A phenylalanine on a β-strand, with a helix nearby and lysines and an arginine around it, marks the binding site studied here on an archaeal class IV adenylate cyclase. The binder is a helical miniprotein of 77 residues.

Target sequence: MLEIEAKARINRKKIKSRLVELGVKFLKREKQEDIYFNHPTRDFAKSDEALRIRRVGREFYLTYKGPKLDKLTKTREEHEVKISSFEEAKEILKKLKFREVATIRKKREYYALENFVIALDEVEGLGSFVEVEKKAGQYNPEEMTNFLKKLGIKERDFERRSYLEMLLAR

Starting binder sequence: MTREELKAELRRLARRNPREAKAFAREHGISLEDLQEAVLSVYFEIDVAGGEDEAIAFFERSGDEEIIAFVKRALGL

Modelled complex:
């Protein structure tokens, strides 16, 4: 399944006020803990891939993300499955010789407006960001950037790097 | 009342007193999903205006354990 996504740096208070003005639907808030892995014989940083396990309370997920497909957004092929054990999944990856490269911790709030899901993130060590995802249907990258402008986000604040890329570049 | 009028009234009642919104939803056969959407809409409005603690306190004052539990679950609490 394709994940059609864009990211930008934000002022949290300003964007939340804008979201109220736009009449968004608040969905939920959660804390996410993501452990990212690199492949034993290929470098995901070079191939622009990502593999992670995610903890959200008592729920756990294994996620693969493929290379970025678009120059304007962070659009990627994504595969995600719910898993029953965070610890066993980590051991399985370790036995297959995957290596842990980083842990990303964030508080995320989810909102919906039109055909978009909006995530407001407070990311440990990186600051405040918005991610906007188009769920399904007809889409182009210009539509996504126009939606970000509707939220009051300037092009200079757009961010194509993943949180993993940003953390590793520090 | 139309579907839109029902949702508008539900939202208005949820802002006044969540118990009244729950009663209204039951009376008019409004889904739990629509009630929960109205509740979260009110939460977000109060949160932006006065902060999370004020929004949570508003729902706690309603005394409706189901609505309070839902709001807290939506917040990961």

All structures and binding effects here are model predictions, and experiments might show something different.

That phenylalanine is the target's F26. At the start, the binder's third helix lays L40, Y43 and F44 against it, and L75 joins them from the fifth helix. Each mutant is built on the running best, initially the starting design, and compared with it.

What happens when Y43P, in the binder's third helix, is combined with E52P, in its fourth? The mutant is predicted to bind much more weakly. Y43 rested on the target's F26 and E52 formed a salt bridge with its R29, whereas the mutant has no reliable placement. Proline removes both side chains and tends to disrupt helices, but the two substitutions cannot be judged separately here.

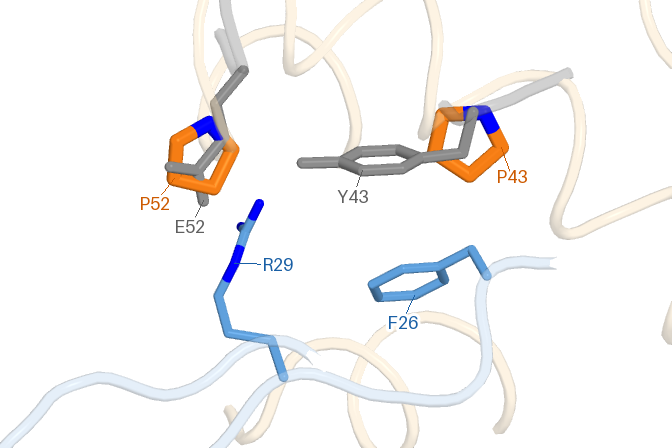
Y43P and E52P near the target's F26 and R29, with old side chains gray, new ones orange and target residues blue. Throughout, dashed lines are the polar contacts of just the one model drawn; the description keeps to bonds found in a majority of the models.

How does F44I, in the third helix, affect the binder? Predicted binding is tighter, and this mutant becomes the running best. The phenylalanine lay against the target's L19, V20, V24, F26 and Y111. Isoleucine keeps V20, F26 and Y111, gives up L19 and V24, and picks up K16. A smaller aliphatic side chain may settle into this hydrophobic patch more comfortably than a rigid ring.

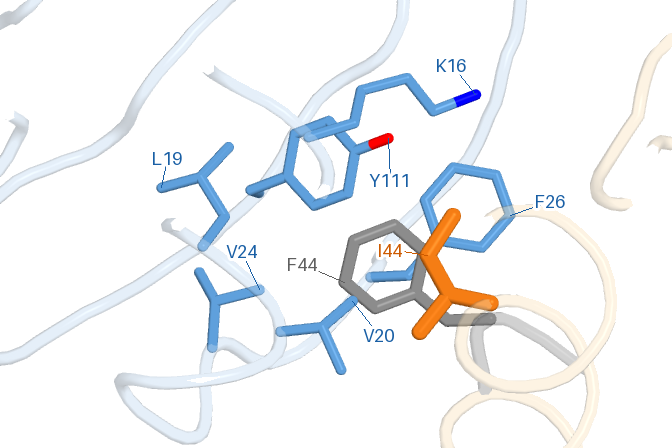
F44I with the target's K16, L19, V20, V24, F26 and Y111.

What does one more carbon do in V48I, a turn further along? The model predicts much weaker binding. Valine sat against K16, S17 and V20 on the target's helix, and isoleucine loses S17. Elsewhere, the binder's I44 leaves V20, L40 leaves L27, and E37 loses its salt bridge to K25. Changes this widespread suggest that the extra bulk shifts the whole binder helix.

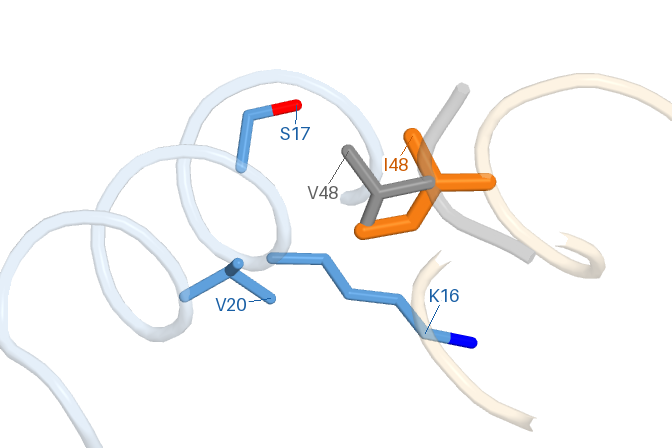
V48I beside the target's K16, S17 and V20.

Does moving the side chain's branch point matter in I44L? Predicted binding is about the same, so I44 stays. Leucine still meets the target's V20 and Y111 but no longer K16 or F26, and the binder's L40 slips off L27. Either aliphatic shape seems able to cover the patch adequately.

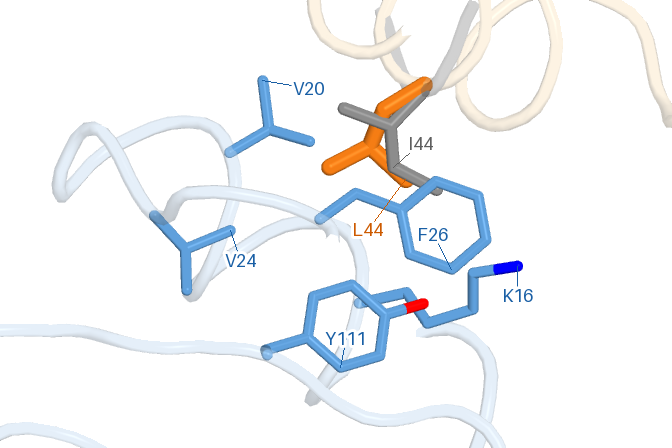
I44L among the target's K16, V20, V24, F26 and Y111.

What follows from L75E, in the fifth helix? This mutant is expected to bind far more weakly. Leucine lay against the target's F26 and R29, and with glutamate the model cannot place the binder with confidence. Although an acid might in principle pair with R29, the cost of burying a charge beside the F26 ring probably dominates.

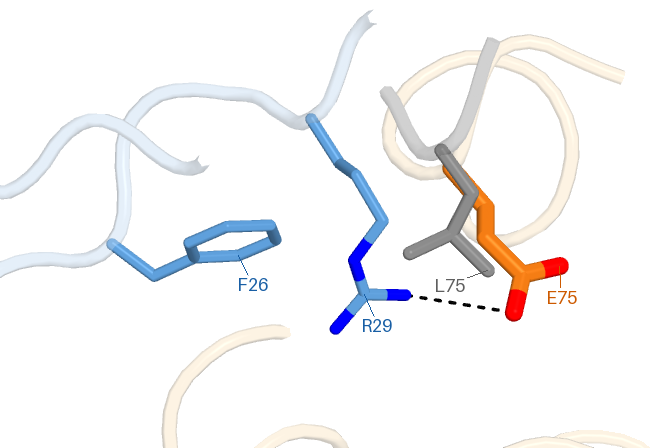
L75E next to the target's F26 and R29.

How does the third helix respond to E37Y together with V48Y? Binding is predicted to be much weaker. E37 had a salt bridge to the target's K25, and V48 fitted against K16, S17 and V20; with the tyrosines, no dependable complex emerges. Crowding at position 48 would agree with V48I, though this mutant alone cannot divide the blame.

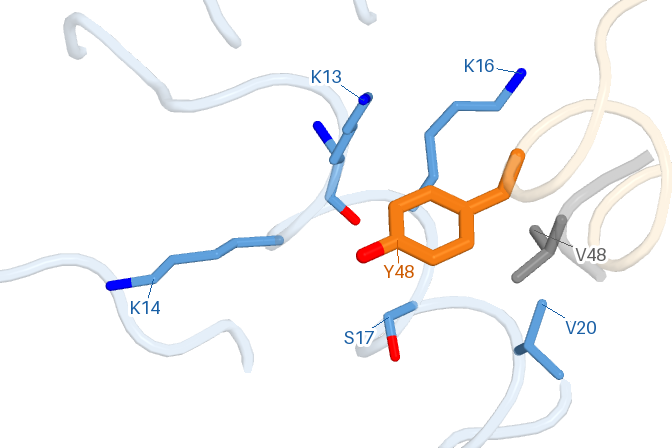
V48Y with the target's K13, K14, K16, S17 and V20.

What is the effect of L75P, near the binder's C-terminus? The prediction is for far weaker binding. Leucine's contacts with the target's F26 and R29 give way to an uncertain binding position. Proline is nonpolar, but it lacks a backbone NH and may distort the helix end, where the binder's A74 makes a backbone hydrogen bond to R29.

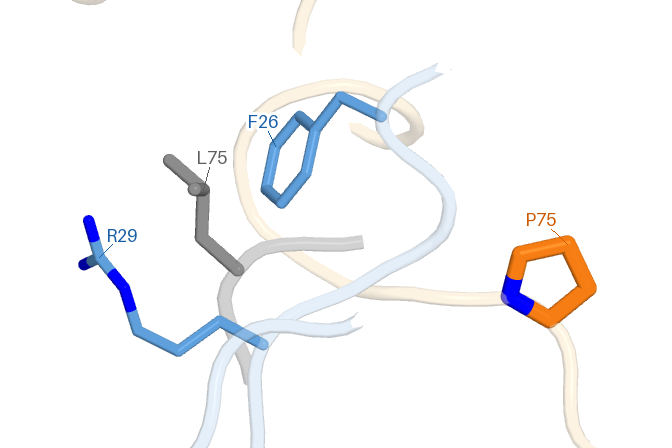
L75P laid onto the earlier design's pose, beside the target's F26 and R29.

What does L40W bring to the third helix? The mutant is predicted to bind much more weakly. Leucine nestled against the target's F26 and L27, while the tryptophan version finds no convincing fit. Both residues are hydrophobic, so the likelier problem is an indole too large for the space.

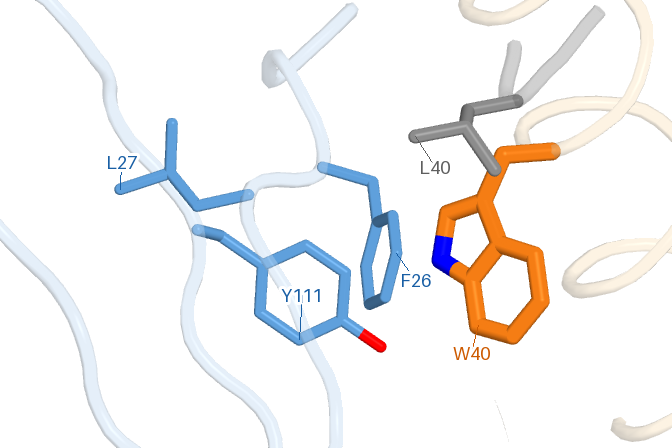
L40W near the target's F26, L27 and Y111.

How does the binder fare with A74D, in the fifth helix? Modelled binding becomes far weaker. Alanine's backbone was hydrogen-bonded to that of the target's R29, and with aspartate the binder's placement is unresolved. Such a bond draws position 74 close to the target strand, where a short, charged side chain may lose water without finding a partner.

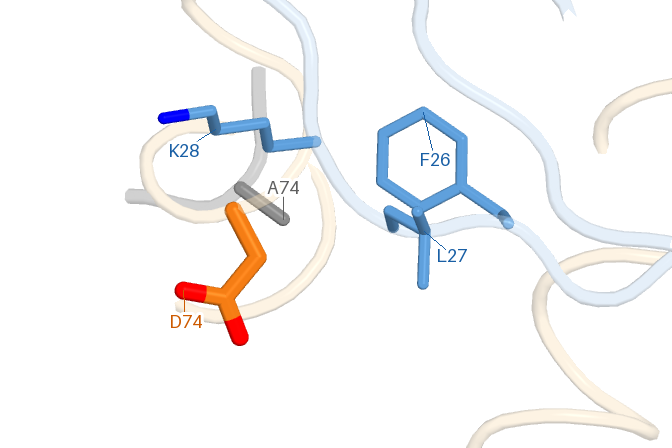
A74D alongside the target's F26, L27 and K28.

What comes of pairing E52D with A74H, in the fourth and fifth helices? Much weaker binding is predicted. D52 retains the salt bridge to the target's R29. H74 keeps the backbone bond to R29, leans on L27 and K28, and hydrogen-bonds to the backbone of L27. The binder's Y43 gains a hydrogen bond to R29, while L40 loses L27. These mostly favorable-looking contacts do not explain the drop, and neither substitution is tested alone.

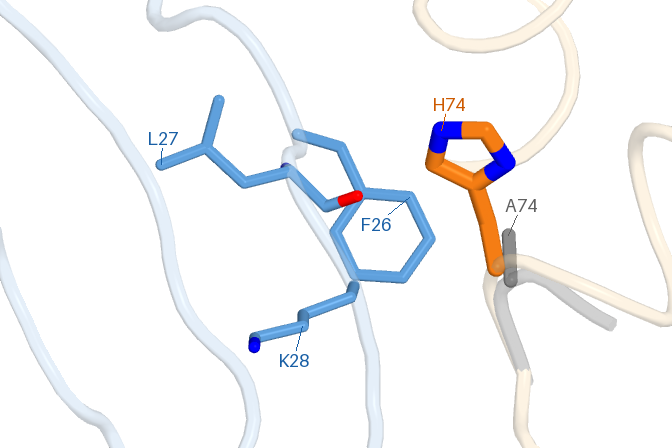
A74H with the target's F26, L27 and K28.

What happens when E52V removes a charge from the fourth helix? The mutant is predicted to bind more weakly. Glutamate formed a salt bridge with the target's R29, which valine only grazes, and the binder's L40 again parts from L27. The missing charge pair is the simplest explanation, although the previous mutant shows that keeping it is no guarantee.

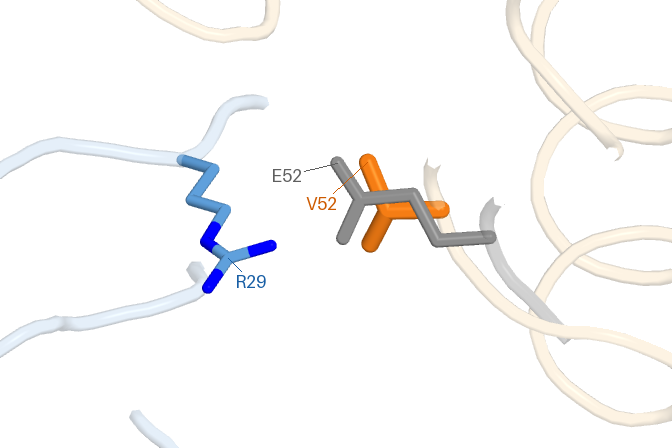
E52V near the target's R29.

What does E37Y do on its own? Predicted binding weakens. The glutamate lay along the target's K25 and paired with its charge. Tyrosine rests on L27 instead, while the binder's L40 loses that residue, apparently a poor exchange. The decline is smaller than with E37Y and V48Y together, which suggests that V48Y added harm of its own.

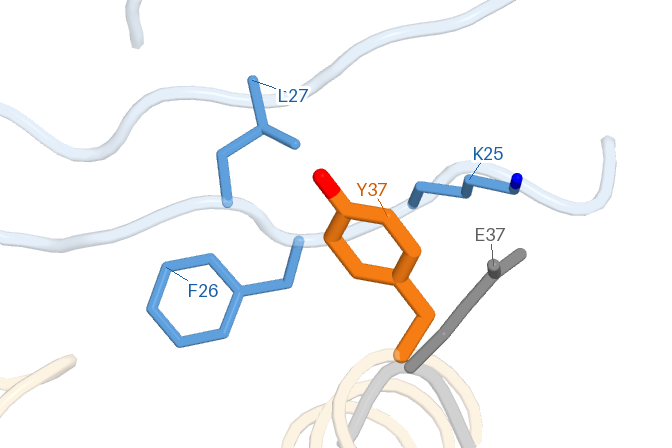
E37Y beside the target's K25, F26 and L27.

How do I44L and L75I behave together? The mutant is predicted to bind about as tightly as the running best, and neither substitution is kept. L44 meets the target's V20, F26 and Y111 but not K16. I75 preserves leucine's contacts with F26 and R29, and the binder's G76 adds a backbone hydrogen bond to R29. Since I44L alone was also neutral, isoleucine appears acceptable at position 75.

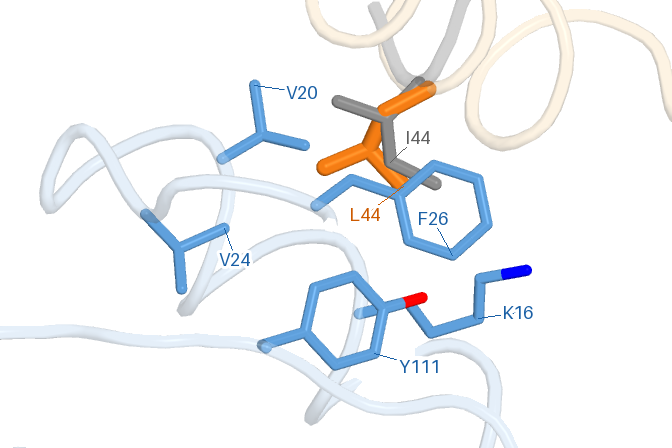
I44L with the target's K16, V20, V24, F26 and Y111.

What does shortening the side chain do in L75A? Predicted binding is essentially unchanged, and L75 stays. Alanine loses the target's F26 and only brushes R29, and the binder's L40 leaves L27. Meanwhile R29 gains a hydrogen bond from the binder's Y43, a salt bridge with D47 and a backbone bond with G76, which may compensate. The losses with L75E and L75P therefore more likely reflect charge and backbone strain than the absence of leucine.

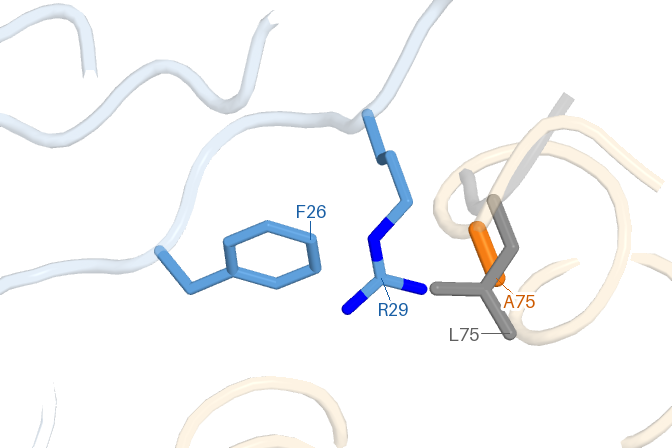
L75A next to the target's F26 and R29.

How does Q36R, in the third helix, change things? The mutant is predicted to bind more tightly and becomes the running best. Neither glutamine nor arginine makes a lasting contact with the target, so the contacts do not account for the gain. The binder's L40 loses L27 here too, a sign that this contact is dispensable.

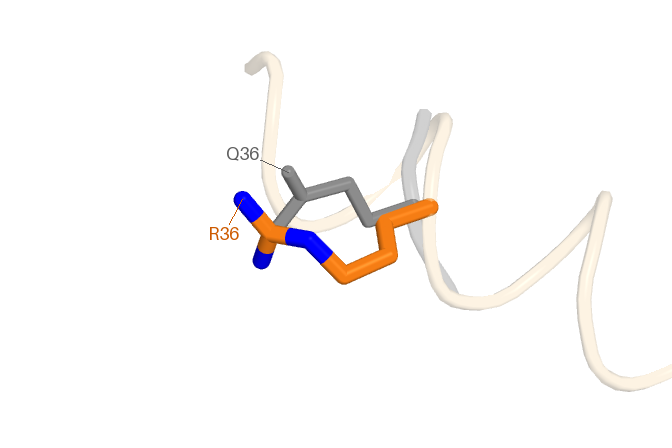
Q36R, with no target residue close enough to be drawn.

What results from D47E, in the third helix, along with A74T, in the fifth? Tighter binding is predicted, and both substitutions join the running best. D47 formed a salt bridge with the target's K16; the longer E47 bridges to both K16 and R29, though it remains near the like-charged E109. T74 keeps the backbone bond to R29 and adds packing against F26 and K28. Longer reach and a compact, uncharged side chain could each help, but their shares cannot be separated.

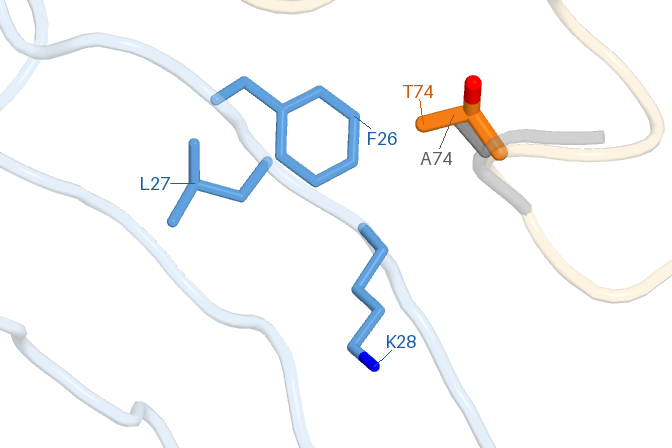
A74T against the target's F26, L27 and K28.

What is the outcome of E47L, which replaces that acid with a hydrocarbon? The mutant is expected to bind much more weakly. Glutamate paired with the target's K16 and R29, and with leucine no trustworthy placement is found. Any relief from repulsion by the target's E109 seems to be outweighed by the loss of those salt bridges.

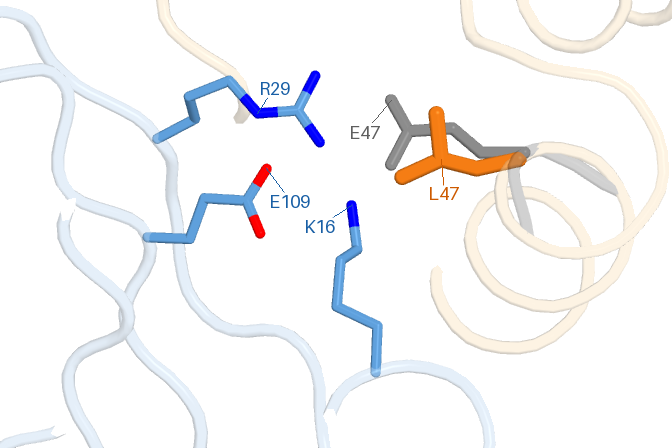
E47L laid onto the earlier design's pose, with the target's K16, R29 and E109.

The best design overall carries Q36R, F44I, D47E and A74T. It is predicted to bind much more tightly than the starting design, and its interface is modelled with confidence.

Final binder sequence: MTREELKAELRRLARRNPREAKAFAREHGISLEDLREAVLSVYIEIEVAGGEDEAIAFFERSGDEEIIAFVKRTLGL

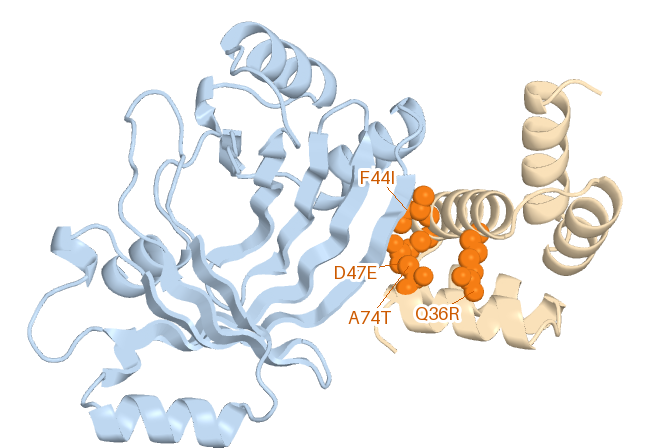
The final complex, with the target pale blue, the binder pale orange and the side chains that differ from the start as orange spheres.

Against this target, the predictions favor a closely fitted hydrophobic center. The binder's L40, Y43 and L75 gather around the target's F26, while position 44 covers V20, F26 and Y111 and does better with isoleucine or leucine than with phenylalanine. Valine suits position 48, against K16, S17 and V20. Position 75 is more forgiving of size and also accepts alanine or isoleucine.

Around that center, they favor acids facing the target's basic residues. In the final design, E47 pairs with K16 and R29, and E52 with R29 and K107. Glutamate also beats tyrosine at position 37, though it ends up lying against K25 without a salt bridge. Position 74 bonds to the backbone of R29 and does well with a small, uncharged residue such as alanine or threonine. Arginine is favored at position 36 for reasons the contacts do not reveal.

The predictions argue against extra bulk at positions 40 and 48, acids at 74 and 75, hydrophobic replacements for the acids at 47 and 52, and proline in the helices that face the target.